# Antibody Fv design against bacterial HPr

The target was a bacterial phosphotransferase system HPr family protein.

Target sequence: MVERRVTVKNRLGLHARAAAQLVRTASEFQSIVRLERADGSAAADAKSILSVLMLAACCGTELRIMADGVDEERAISALEALFQTGFGESDPQV

Starting Fv: VH: QVQLLQSGAELVRPGSSVKISCKASGYTFTDYYMHWVKQRPGQGLEWIGQIDPEDGGTHYNGNFRDKATLTADKSSSTAYMHLSSLTSEDSAVYFCARDGSPSVRLDYWGQGTLVTVSA VL: DIQMTQSPASLSVSVGETVTITCRASENVYKSLIWYQQKQGKSPQLLVYAAKNLADGVPSRFSGSGSGTQYSLKINSLQSEDFGSYYCQHSFEKPYTFGAGTKLEIK

This is the structural model for those sequences.
């Protein structure tokens, strides 16, 4: 099992589009992948869109990513990079 | 001010061994992984491995598993790399570099230690 | 192991030109990609992490981009202090391999 701390950097947080990208990426790996608020108040299965959305992670939220399985290092690296890049680009603001 | 100060150049004969030191200052030594990187003259960079100074846990590039041994001394904030059974292929500059959490990125580097293996 | 193919191997350019250096990974590294600069006789210095994030103190004329297997470092309006060698590195899974480097020389 490996874990990493990340911060939600995109302005709208883990809303539907960002959550979908996270779930799609996590689902490419065989490992179990979980997200947890740094304070332990909530947790999510990173492969479940409903679970991720219920985490209610807004911009600035600190999370712990946990991966456990044969490809755990690959999984956690891919997910960490998503958080660091803000899930591609910030949502357009008009 | 983060600083990594490496031990001086080594001129050694084939079949011997060498131990390179990397003294860290300006940050909490046990909070960051330390990586080691090889650079042969006029050539690129090669990742050797990493050590967690907190518990001494290591990971090695397979090419260096029988060549390099990484250790760390918390009390002196010093990382070490021991290179064994030296050959001319081991002649290079060796760097220590700090891993700048939360992701792997080598944000501070030592000045390098030149090792020359000569018959 | 994941192989990093970097191009060009060398480039002779003038101050004020714009250059692009590329790095191709043998498999998807999910933007776990880092760029370093190494000036002659010096240690490498971090330029870019996570494919696009500039390290502290790096001038805005540097930019990183890419995804999947294809990544680039762009230097706009090259300055005299930018000459040296540039290396990519992936951090997707161990071992964290480097590209062979690109030497940027004065024309």
């Amino acid at each position: 099992m490996v874990e990493r701390r990340v911060t939600v950097k995109n302005r709208l947080g883990l809303h539907a589009r960002a959550a979908a990208q996270l779930v799609r990426t996590a689902s490419e790996f065989q490992s179990i992948v979980r997200l947890e608020r740094a304070d332990g108040s909530a947790a999510a299965d990173a492969k479940s869109i409903l679970s991720v959305l219920m985490l209610a992670a807004c911009c600035g939220t600190e999370l712990r990513i946990m991966a456990d399985g044969v490809d755990e290092e690959r999984a956690i690296s891919a997910l960490e990079a998503l958080f660091q890049t803000g899930f591609g680009e910030s949502d357009p603001q008009v | 001010q983060v600083q990594l100060l490496q031990s001086g150049a080594e001129l050694v004969r084939p079949g011997s061994s060498v131990k390179i030191s990397c003294k860290a200052s300006g940050y909490t030594f046990t909070d960051y992984y330390m990586h080691w990187v090889k650079q042969r003259p006029g050539q690129g960079l090669e990742w050797i491995g990493q050590i967690d100074p907190e518990d001494g846990g290591t990971h090695y590039n397979g090419n260096f598993r029988d060549k390099a041994t990484l250790t760390a001394d918390k009390s002196s904030s010093t990382a070490y790399m021991h290179l064994s059974s030296l050959t001319s292929e081991d002649s290079a500059v060796y760097f220590c570099a700090r891993d700048g959490s939360p992701s792997v990125r080598l944000d501070y580097w030592g000045q390098g230690t030149l090792v020359t293996v000569s018959a | 192991d994941i192989q990093m193919t970097q191009s060009p191997a060398s480039l002779s350019v003038s101050v004020g030109e714009t250059v692009t250096i590329t790095c191709r990974a043998s498999e998807n590294v999910y933007k776990s990609l880092i760029w370093y600069q190494q000036k002659q006789g010096k240690s490498p210095q971090l330029l870019v992490y996570a494919a696009k994030n500039l390290a502290d103190g790096v001038p805005s004329r540097f930019s990183g981009s890419g995804s999947g297997t294809q990544y680039s470092l762009k230097i706009n309006s090259l300055q005299s202090e930018d000459f040296g060698s540039y290396y990519c590195q992936h951090s997707f899974e161990k071992p964290y391999t480097f590209g062979a480097g690109t030497k940027l020389e004065i024309k």

All structures and changes in binding described here were predicted by computation, and none was measured.

## CDR-L1 and the target's helices

The first candidate, L:K31L, ranked higher than the starting design and became the running best. (L: and H: mark the light and heavy chains, each numbered sequentially; target residues have no prefix.) The lysine had rested against T85, whereas the leucine only grazed A81 and T85. A nonpolar side chain may suit these methyl-bearing neighbours better than a charged one, although such light contact explains little by itself.

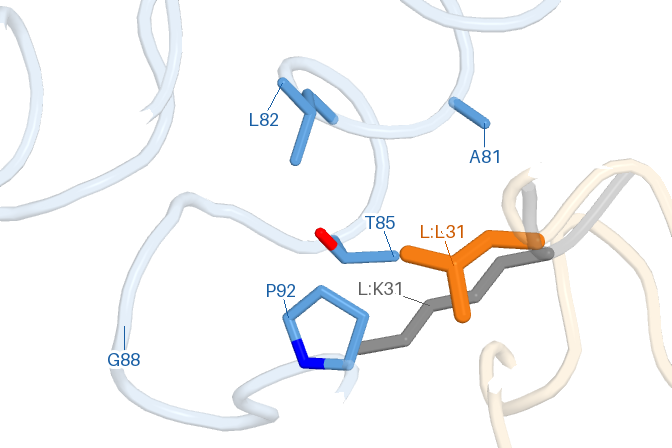
L:K31L is shown with the old side chain in gray, the new one in orange, and target residues including A81, L82 and T85 in blue. The close-ups each come from a single predicted structure, whose polar contacts are dashed; the text follows the consensus of the predictions, so the two can differ.

L:Y30K ranked far lower than the running best. The tyrosine had lain against T25, E28, F29 and A78 and hydrogen-bonded to E28. With lysine, the complex could not be modelled reliably. Although lysine could in principle pair with E28, a flexible chain was probably a poor substitute for a broad ring.

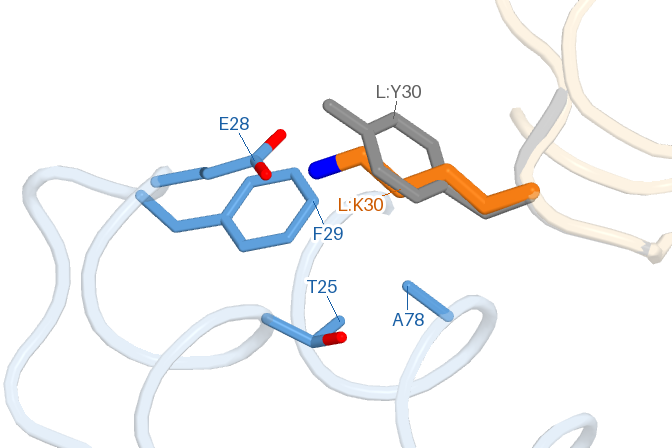
L:Y30K is overlaid on the earlier design's pose, beside target T25, E28, F29 and A78.

## CDR-L3 beside R74 and S77

With L:F92L, the design ranked higher, and the mutation joined L:K31L in the running best. Phenylalanine had contacted F29, R74 and S77. Leucine kept the packing against R74 and the backbone hydrogen bond to S77, while H:P102 gained contact with E80. The smaller side chain may have let the two proteins settle together more comfortably.

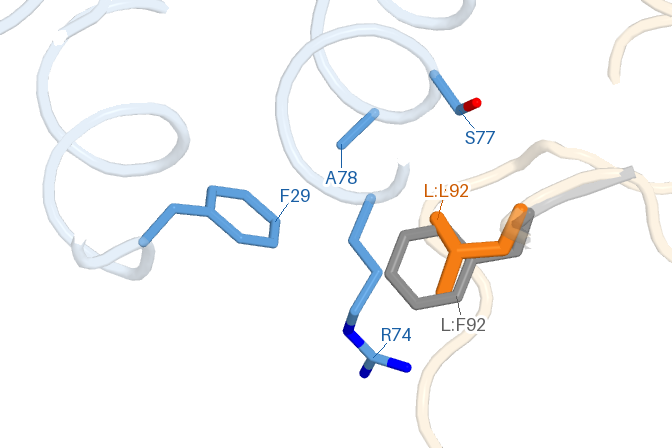
L:F92L is shown with target F29, R74, S77 and A78.

At the same position, L:L92Y ranked far lower. Tyrosine reached F29 again and retained both the R74 contact and the backbone bond to S77. However, L:S91 lost its own backbone hydrogen bond to S77, and L:E93 no longer lay against E73. Both aromatic residues thus trailed leucine, suggesting that a ring here reached F29 at some cost to the fit of the loop.

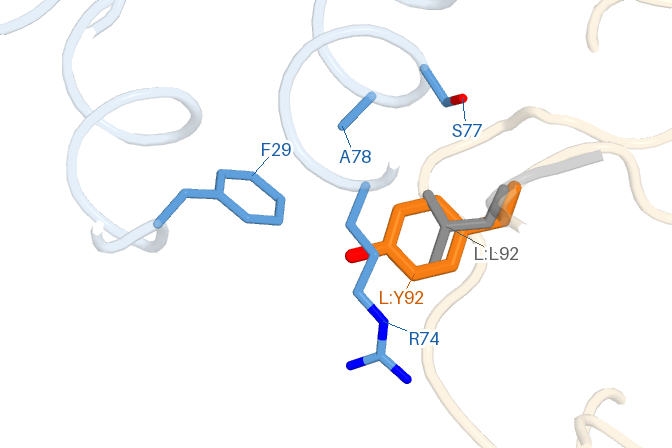
L:L92Y appears among target F29, R74, S77 and A78.

## CDR-L1 near A81

L:L31G placed lower than the running best. In that design the leucine lightly brushed A81, L82 and T85; glycine kept only a marginal contact with A81. L:L92 gained packing against A78, but the backbone bond from L:S91 to S77 disappeared. The leucine may have supplied useful nonpolar cover, or glycine may have loosened the loop.

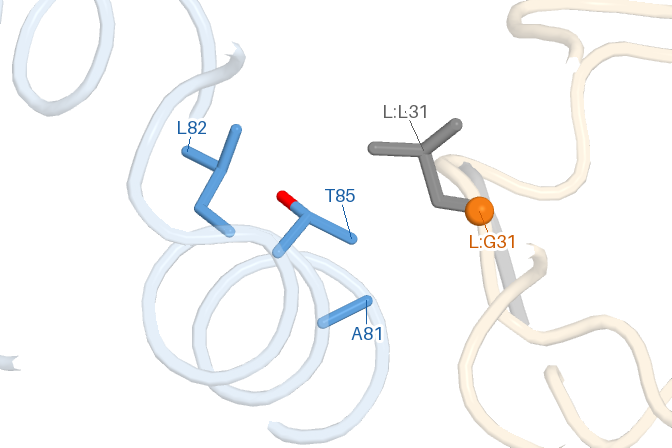
L:L31G is shown beside target A81, L82 and T85.

## Around the charged residues E28, E73 and R74

The candidate carrying L:E93L ranked far lower. This CDR-L3 glutamate had packed against E73 and R74, forming a salt bridge with R74 despite the nearby negative charge of E73. Leucine merely skimmed these residues and S77. Elsewhere, H:P102 and H:S103 lost contacts with E80 and L:S32 lost its bond to S77, while H:S103 gained contact with Q84 and L:K52 with G88. The salt bridge was probably worth more than relief from the repulsion.

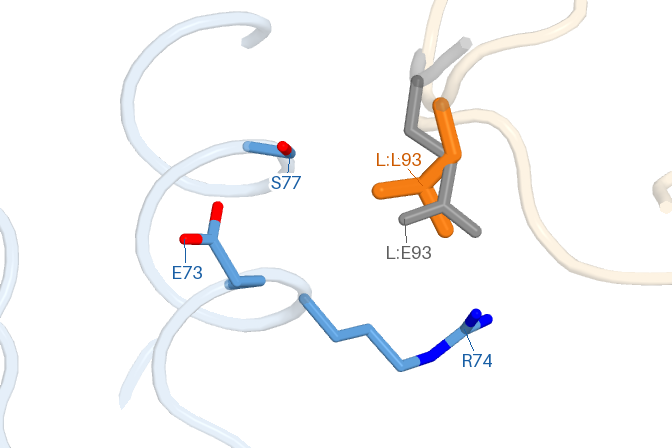
L:E93L is shown near target E73, R74 and S77, with the old binder overlaid on the new pose.

Back in CDR-L1, L:Y30N also came out far lower. Asparagine preserved the hydrogen bond to E28 and the contact with A78, but gave up the packing against E28 and F29. New contacts from H:P102 to R4 and from H:S103 to E80 did not make up the difference. The E28 hydrogen bond alone therefore seemed insufficient without the surface of the ring.

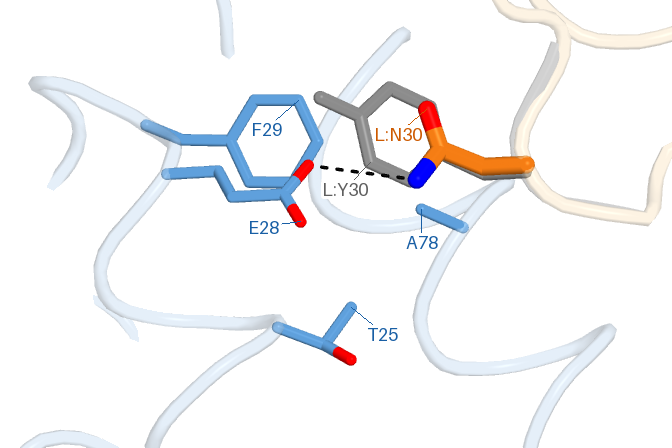
L:Y30N is drawn with target T25, E28, F29 and A78.

The charge reversal L:K94E, in CDR-L3, ranked far lower. Lysine had held E73 through both a salt bridge and a backbone hydrogen bond. Glutamate made neither and put a negative charge beside E73. The binder shifted on the target, and H:S103 lost its backbone bond to E80. Turning an attraction into a repulsion was the likely cause.

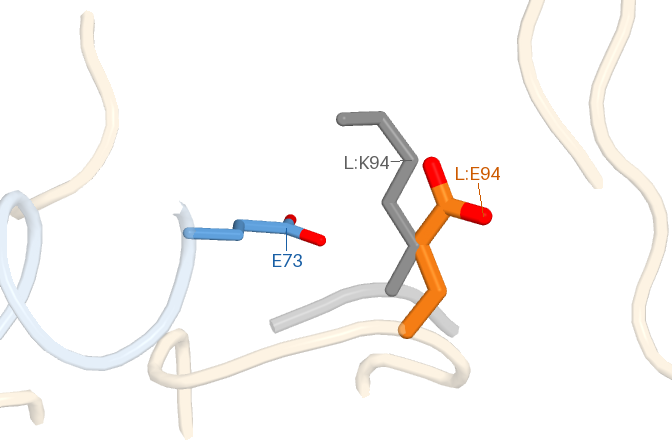
L:K94E is shown next to target E73.

## CDR-L1 at the S77 backbone

L:S32G ranked lower than the running best. Serine had hydrogen-bonded to the backbone of S77, whereas glycine, lacking the hydroxyl, came only faintly into contact with A81. The backbone bond from L:S91 to S77 went too, so the serine may have helped seat both loops against this helix.

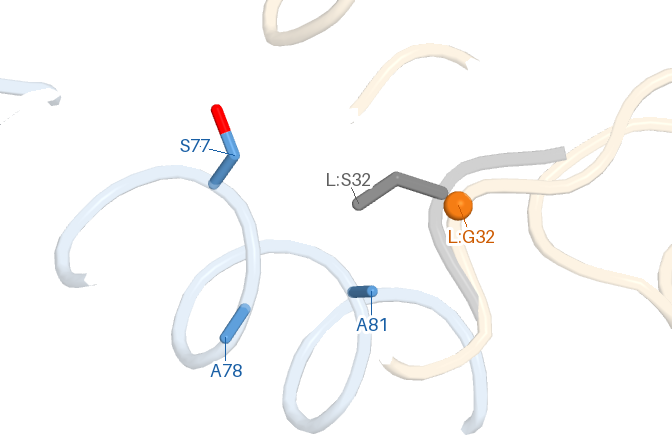
L:S32G appears with target S77, A78 and A81.

A long, charged residue at that site, L:S32R, likewise ranked lower. Arginine packed against S77 and A81 and formed a salt bridge with E80, but it also approached the positive charge of R4. The serine's hydrogen bond was lost, along with the backbone bonds from L:S91 to S77 and from H:S103 to E80. The new ion pair apparently could not repay the disruption of a site suited to a small polar residue.

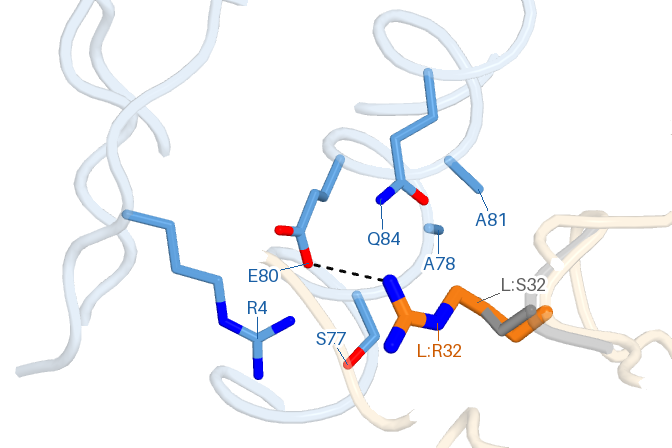
L:S32R is shown among target residues including R4, S77, E80 and A81.

## The light chain at Q84 and F29

The framework mutation L:Y49L left the ranking essentially unchanged and was not carried forward. Tyrosine had leaned on Q84, which leucine scarcely reached. That particular contact seemed to contribute little to predicted binding.

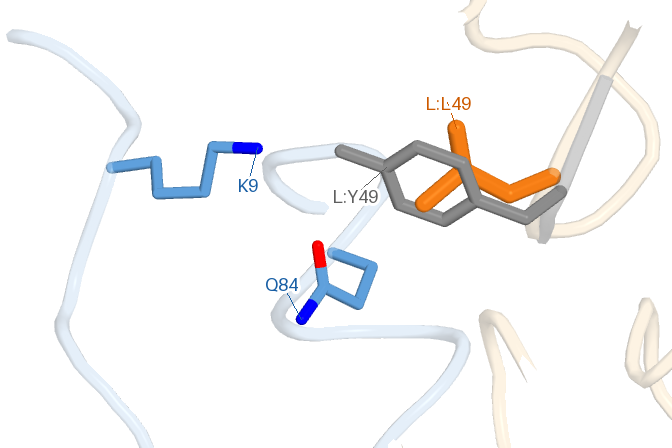
L:Y49L is drawn beside target K9 and Q84.

L:Y30T ranked far lower. No dependable pose emerged, so the threonine's contacts could not be assigned. Threonine retains a hydroxyl, but its short, branched side chain probably could not reproduce the tyrosine's span across E28, F29 and A78.

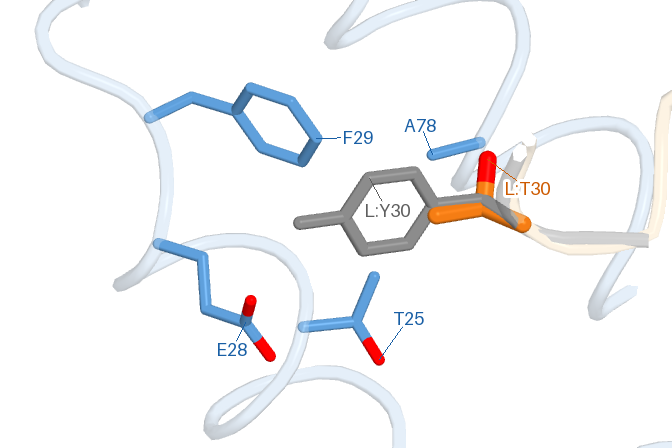
L:Y30T is superimposed on the earlier design's pose, with target T25, E28, F29 and A78.

In CDR-L2, L:N53Y sent the design far lower in the ranking. Asparagine had hydrogen-bonded to the backbone of Q84, and tyrosine exchanged that bond for glancing contacts with K9 and Q84. A backbone partner has little freedom to adjust, so the bond likely depended on the length and geometry of the small amide.

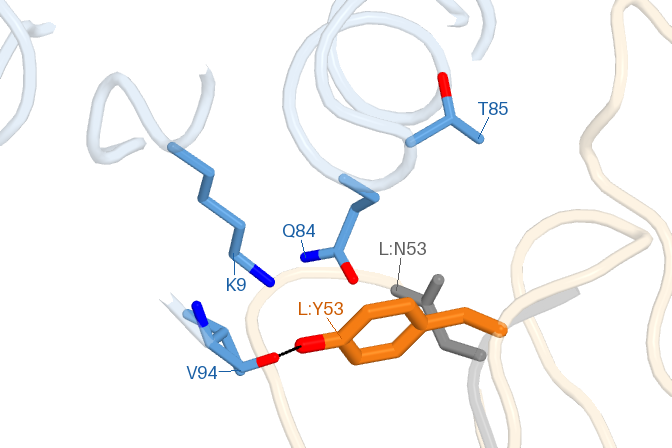
L:N53Y is shown with target K9, Q84, T85 and V94.

The L:Y30L candidate ranked far lower, and its placement on the target was uncertain. Leucine offered nonpolar bulk, but neither a flat ring to lie against F29 and A78 nor a group to bond with E28. Together with the lysine, asparagine and threonine results, this suggested that the site favored tyrosine's combination of aromatic packing and hydrogen bonding.

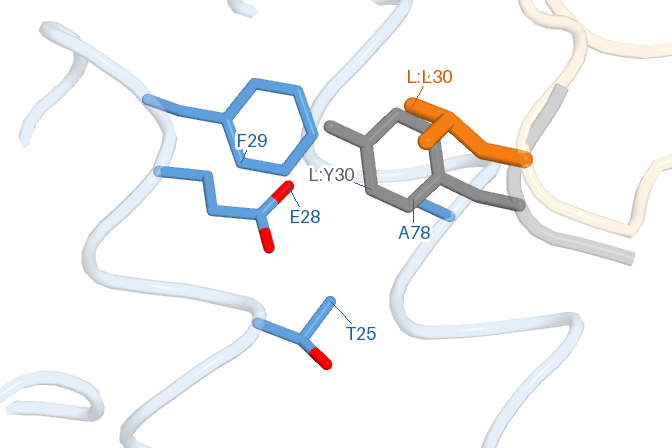
L:Y30L is placed on the earlier design's pose, near target T25, E28, F29 and A78.

## CDR-L1 and CDR-H3 along E80 to T85

L:L31T ranked lower than the running best. Threonine stayed in faint contact with A81 and T85 but did not reach L82 as leucine had. Leucine had now outranked lysine, glycine and threonine, consistent with a preference for a sizeable nonpolar residue, though the contacts were too slight to establish the reason.

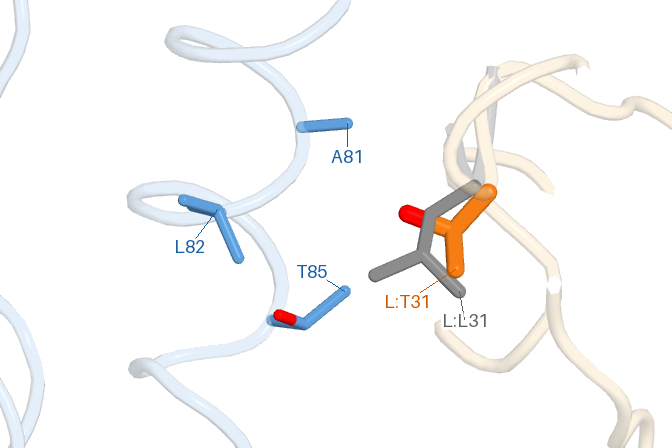
L:L31T appears beside target A81, L82 and T85.

In CDR-H3, H:P102N ranked higher and was taken into the running best. Proline had rested against E80, while asparagine made no consistent contact with the target. Its neighbour H:S103, however, gained packing against R4 and bonded to E80 through its side chain instead of its backbone. Any benefit was probably indirect, with removal of the rigid proline letting the loop present the serine differently.

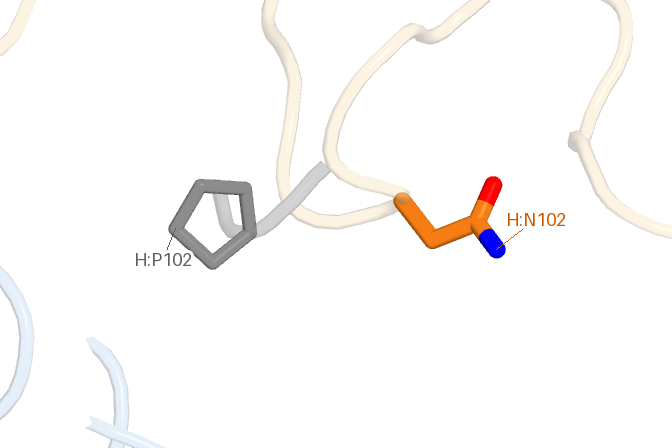
H:P102N is shown with the old binder overlaid on the new pose and no target residue near enough to draw.

## The whole interface

The best design overall was L:K31L+L:F92L+H:P102N. It ranked far higher than the starting Fv, and its interface was predicted with confidence.

Final Fv: VH: QVQLLQSGAELVRPGSSVKISCKASGYTFTDYYMHWVKQRPGQGLEWIGQIDPEDGGTHYNGNFRDKATLTADKSSSTAYMHLSSLTSEDSAVYFCARDGSNSVRLDYWGQGTLVTVSA VL: DIQMTQSPASLSVSVGETVTITCRASENVYLSLIWYQQKQGKSPQLLVYAAKNLADGVPSRFSGSGSGTQYSLKINSLQSEDFGSYYCQHSLEKPYTFGAGTKLEIK

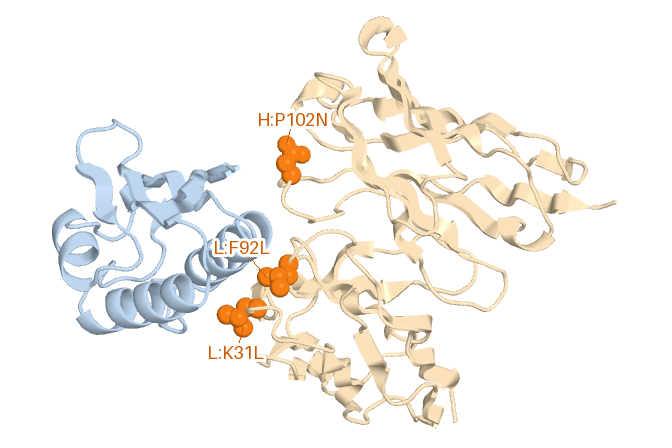
The final complex is shown with the target in pale blue, the binder in pale orange, and the side chains changed by L:K31L+L:F92L+H:P102N as orange spheres.

The predictions favored an interface carried mainly by the light chain against the target's helices. The best-supported preference was for tyrosine at L:30, covering T25, E28, F29 and A78 while bonding to E28. CDR-L3 did best with complementary charges, an acid at L:93 for R74 and a base at L:94 for E73. Small polar residues suited the target's backbone, with L:S32 bonding to S77 and L:N53 to Q84.

Other modelled contacts were never tested by mutation. These joined L:E27 to R74, L:Y96 to E73, L:S91 to S77, L:A50 to Q84, L:K52 to T85, and H:S103 to R4 and E80.

Predicted binding improved through changes next to the contact residues L:Y30, L:E93 and H:S103: leucine at L:31 and L:92, and asparagine in place of proline at H:102. The predictions disfavored replacing L:Y30, placing an aromatic ring at L:92, breaking either CDR-L3 salt bridge, using glycine at L:31 or L:32, and trading the hydrogen bonds of L:S32 or L:N53 for bulk.